# Shaping a minibinder against dynein light chain

Target, eukaryotic dynein light chain: MSERKAVIKNADMSEEMQQDSVECATQALEKFNIEKDIAAFIKKEFDKKYNPTWHCIVGRNFGSYVTHETKHFIYFYLGQVAILLFKSG

Starting binder, 72 residues: MIRIIDGPGRARLYVLEAKDEEEAERKAEEIEEEAKREGVKDVIIIIFYPEIEPAEPYLVTDDDEIIELKPN

The site lies along two target strands. Binder strand 3 pairs with the target backbone at G63, Y65 and T67, while strand 4 pairs with C56 and V58, beside the target helix bearing E35 and K36. Target I57, F62 and F86 offer hydrophobic surface. All structures and effects on binding here are computed, not measured.

## Around strand 3

Binder E25, in helix 1, only grazes target Y65. What does E25M do?

The ranking is essentially unchanged, and the starting design remains the incumbent, the best so far. Methionine also just brushes Y65, so its hydrophobicity probably goes unused.

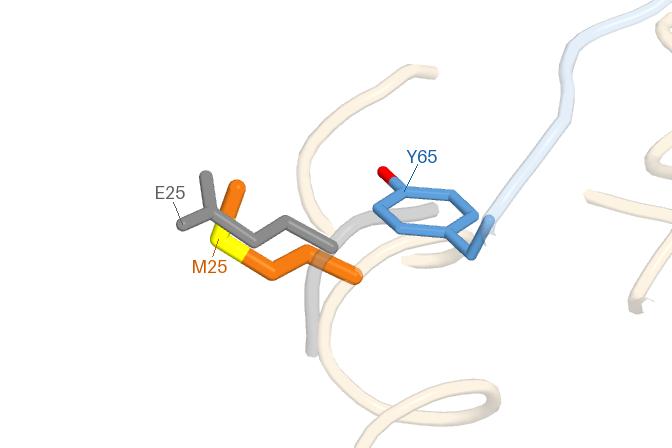
E25M near target Y65, with the old side chain gray, the new one orange and target residues blue. Only one of the repeated predictions is pictured each time, with dashes for its possible hydrogen bonds; a bond that most other predictions lack is treated as absent in the text.

D42, in strand 3, rests against target H68 and hydrogen-bonds to the E69 backbone. How does D42E compare?

It ranks better and is carried forward. Glutamate contacts target T70 and hydrogen-bonds to S88, suggesting that the extra methylene brings the same charge to a better partner.

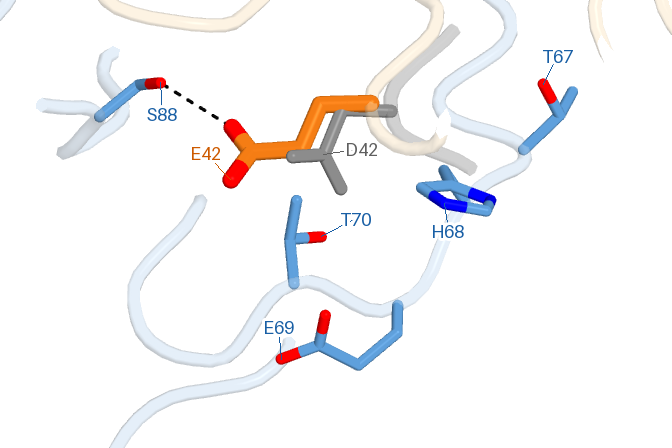
D42E with target T67, H68, E69, T70 and S88.

Binder I45 meets target Y65 through both backbone and side chain. E21 skims that tyrosine, and D62 skims target T53 and H55. What follows from E21F/I45H/D62T?

The calculation strongly disfavors this candidate. It yields no reliable bound arrangement, so contacts cannot explain the result.

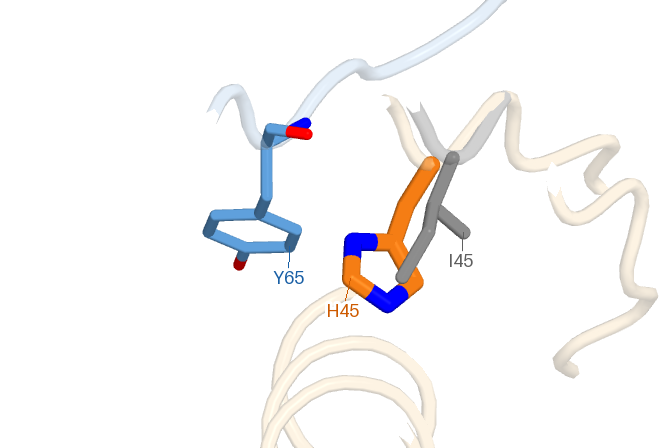
I45H beside target Y65.

What about I45H alone, at the same contact with target Y65?

It ranks worse, though less severely. Histidine keeps the pairing and adds a backbone hydrogen bond to target S64, but binder A28 loses contact with the tyrosine. Nonpolar, strand-favoring isoleucine may fit this junction better.

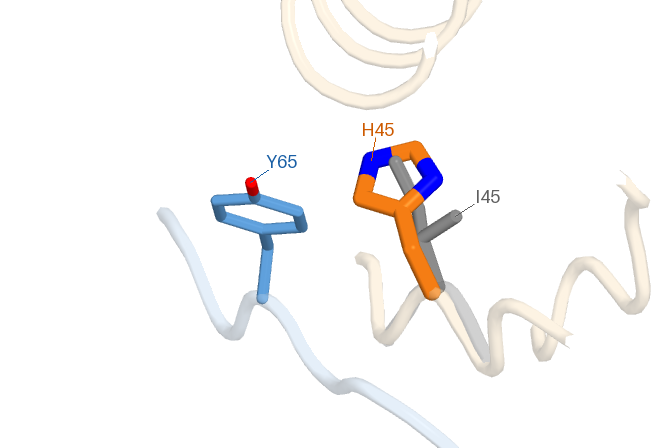
I45H as a single replacement, with target Y65.

## Strand 4 and the target helix

Binder A55 lies at the fringe of target R60, N61 and F62, and binder D62 at the fringe of T53 and H55. How does A55L/D62P fare?

The pair is predicted to diminish binding. Leucine reaches target E35 and R60, and proline meets T53 and H55, but binder P8 loses target H55 and F86. That loss, or proline's constraint on a strand, may outweigh the gains.

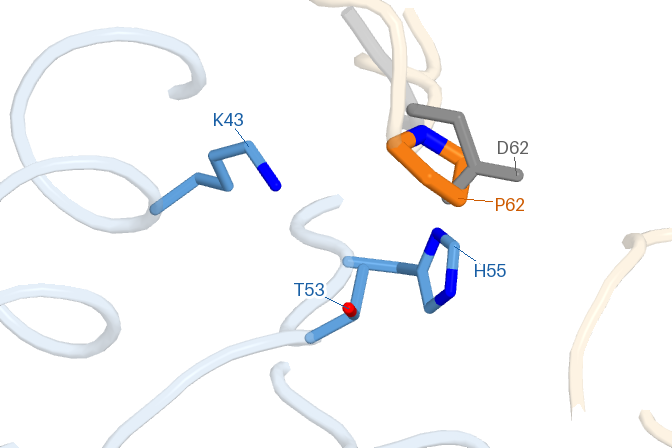
D62P with target K43, T53 and H55.

Binder G7 and F48 have no steady partners, while Y58 leans on target K36 and pairs with V58. Where does G7L/F48L/Y58T rank?

It is favored by the calculation and becomes the incumbent. L7 reaches target F86, L48 grazes F62, and T58 keeps its pairing while hydrogen-bonding to target E35. Covering F86 with leucine plausibly helps, though no replacement is isolated.

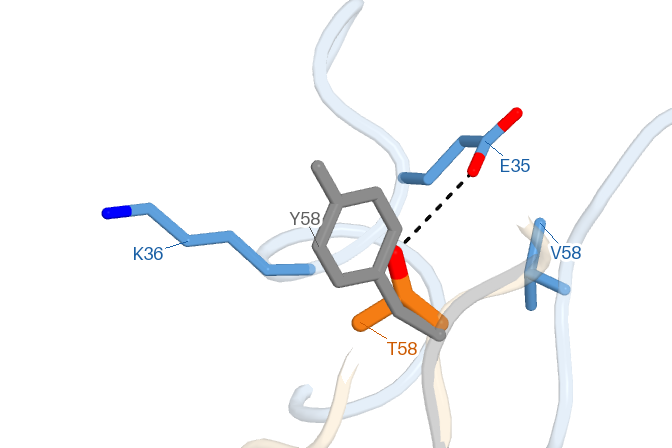
Y58T with target E35, K36 and V58.

Binder P57 sits against target F62, next to T58 and its bond to target E35. What is the effect of P57A/T58Y?

Predicted affinity increases greatly, and both replacements are kept. Alanine still touches target F62, tyrosine lies against E35 and K36, and binder P8 gains backbone pairing with target G89. Removing proline may relax the strand, and tyrosine may cover the helix better; their shares cannot be separated.

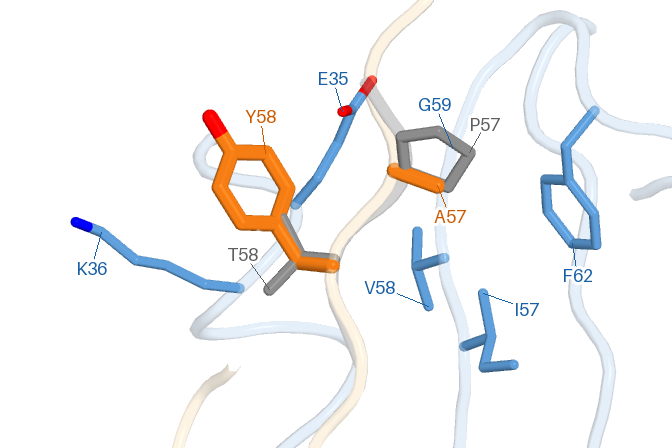
P57A/T58Y with target E35, K36, I57, V58, G59 and F62.

## The hydrophobic contacts of both strands

Binder A24 touches target Y65, I44 nestles among target V66, T70 and F86, and V60 meets target A39, A40 and K43. What happens with the larger A24V/I44M/V60Y?

This candidate ranks far worse. V24 retains its partner, M44 trades target V66 for F73 and L84, and Y60 adds target K44. Binder E32 also approaches the like-charged target E69. The added bulk may disturb a close fit.

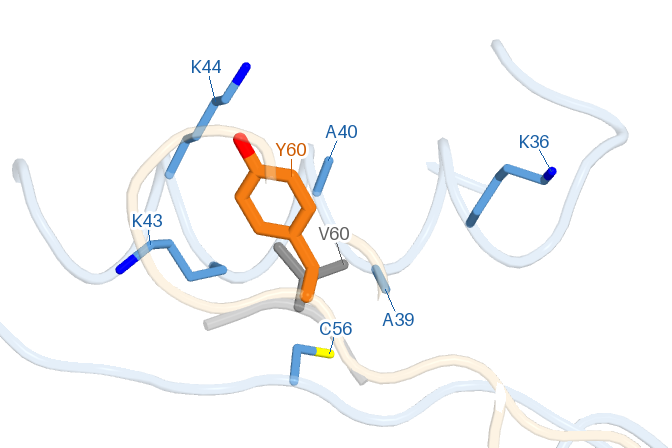
V60Y with target K36, A39, A40, K43, K44 and C56.

I44 occupies that largely nonpolar niche, P8 makes backbone bonds to target S88 and G89, and Y49 skirts target N61 through G63. How does P8E/I44D/Y49L compare?

It is predicted to be very damaging. The pose shifts and E8 has no steady contact, although D44 hydrogen-bonds to target T70 and S88 and L49 pairs with target G63. These bonds probably cannot repay the lost hydrophobic contacts of binder positions 7 and 44.

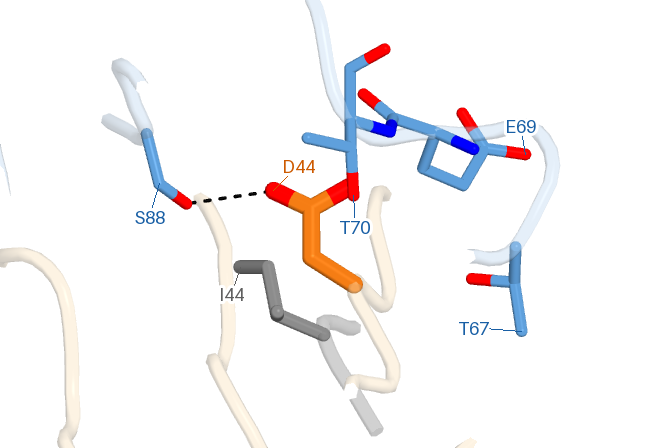
I44D with target T67, E69, T70 and S88, the old binder overlaid on the new pose.

Binder L7 covers target H55 and F86, E42 touches target T70, and V60 rests on the target helix. What does L7V/E42H/V60A do?

Predicted affinity decreases sharply. H42 adds contact with target E69, but V7 loses target H55, and A60 loses target A40 and K43. The shorter side chains likely leave useful surface uncovered.

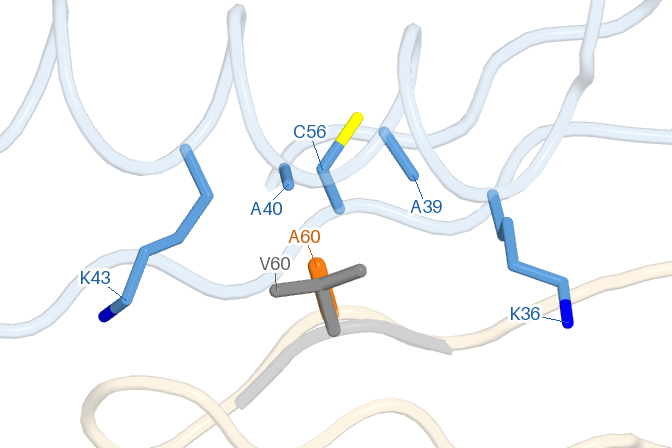
V60A with target K36, A39, A40, K43 and C56.

Besides I44 in its niche, binder E53 makes a backbone bond to target N61, and T61 hydrogen-bonds to target H55. How is I44Q/E53D/T61I judged?

It is heavily disfavored by the calculation. Q44 turns to target S88, D53 loses steady contact, and I61 gives up the histidine bond. A polar residue at 44 is again a suspect, though never tested alone.

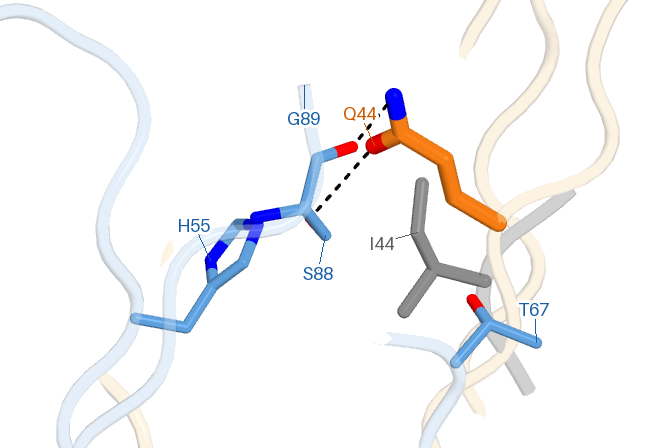
I44Q with target H55, T67, S88 and G89, the old binder overlaid on the new pose.

Binder I46, A57 and L59 together cover target I57 and F62. What comes of I46V/A57G/L59T?

The combination is predicted to diminish binding greatly. V46 keeps only target F62, while G57 and T59 make just glancing contacts. Uncovering this hydrophobic patch is the likely cost.

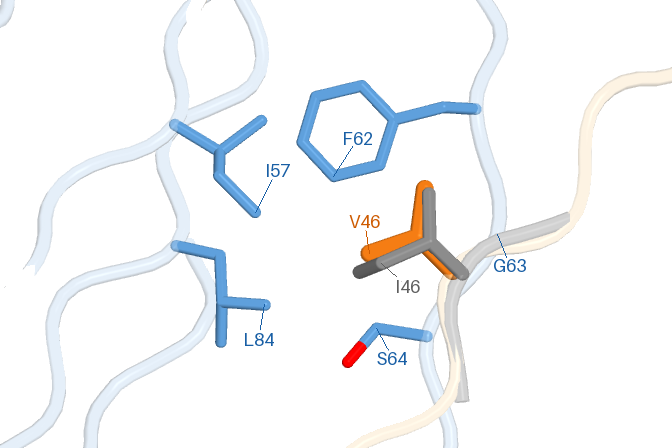
I46V with target I57, F62, G63, S64 and L84.

## The rim and its neighboring strands

Binder P8 bonds to the target's C-terminal end, E21 grazes target Y65, and Y58 lies against target E35 and K36. Where does P8A/E21D/Y58E land?

It ranks far worse than the incumbent. A8 loses the pairing with target G89, D21 stays peripheral, and both E58 and binder E56 sit near target E35. Repulsion between these acids probably contributes.

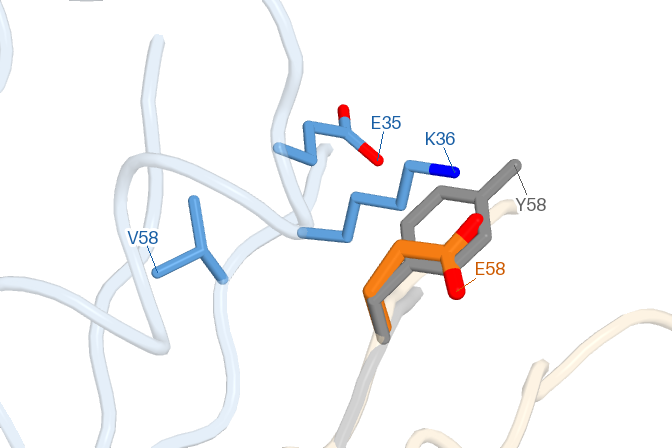
Y58E with target E35, K36 and V58.

Given those same P8 and Y58 contacts, and L7 on target H55 and F86, how does L7P/P8T/Y58I fare?

Predicted affinity again decreases steeply. P7 loses target F86, and T8 contacts target H55 and S88 without pairing to G89. I58 keeps tyrosine's partners, so the trouble may lie in strand 1, although losing the ring could also matter.

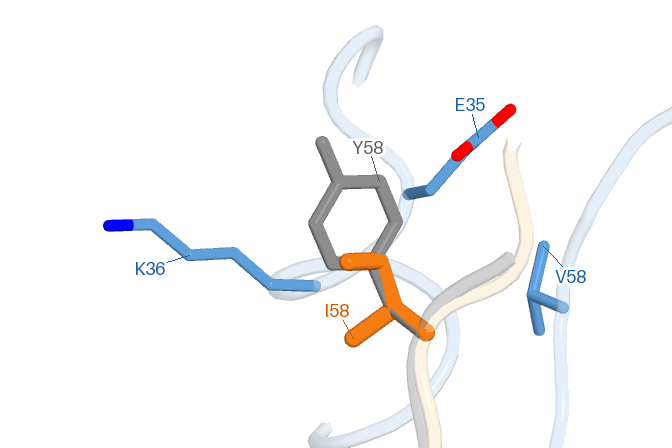
Y58I with target E35, K36 and V58.

In a binder loop, I52 touches target N61 and E53 makes a backbone bond to it. What results from I52V/E53R?

The calculation strongly disfavors the pair. V52 disengages, R53 touches target N61 without the bond, and binder P54 loses target R60. The loop may be unseated by the shorter side chain, the reversed charge or both.

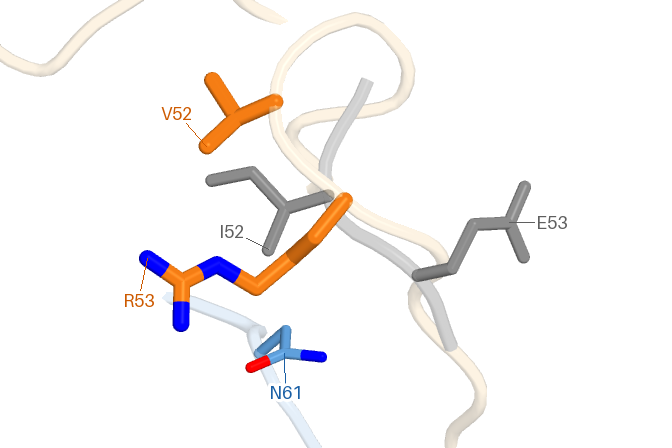
I52V/E53R beside target N61.

Binder V43 pairs with and leans on target T67, L59 touches target I57, and I66 meets target K36. What does V43A/L59F/I66V bring?

It is predicted to be highly damaging. F59 adds target H55 and F86, and binder V66 keeps its partner, but A43 retains only its backbone bonds. Binder P8 and K41 lose contacts too, so a gap at 43 or crowding at 59 may be responsible.

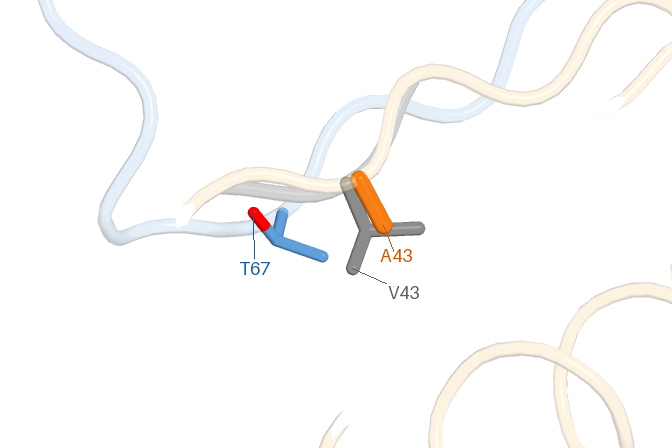
V43A beside target T67.

## What the target wants

The best design overall is the incumbent established by P57A/T58Y. It differs from the start by G7L/D42E/F48L/P57A and ranks far better, with a confidently modelled interface.

Final sequence: MIRIIDLPGRARLYVLEAKDEEEAERKAEEIEEEAKREGVKEVIIIILYPEIEPAEAYLVTDDDEIIELKPN

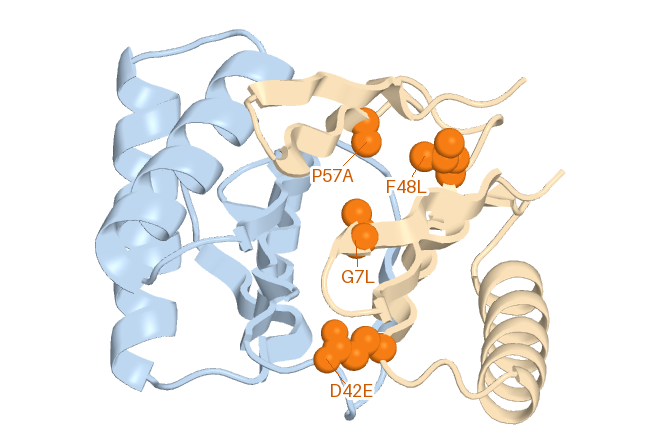
The final complex, with the target pale blue, the binder pale orange and side chains that differ from the start as orange spheres.

The predictions favor backbone pairing along both target strands, through binder positions 43, 45 and 47 on one side and 58 and 60 on the other. They favor medium aliphatic side chains alongside: L7 and I44 on target F86, I45 on target Y65, I46 and L59 on target I57, V43 on target T67, and V60 on the helix. Glutamate is preferred to aspartate at 42, and A57 with Y58 to proline with threonine. At the rim, the favored design keeps P8, I52 and E53.

Most of the cautions rest on combined replacements. They point away from polar residues at 44 and 59, histidine at 45, acids near target E35, new strand prolines, and shrinking or enlarging hydrophobic side chains that already fit.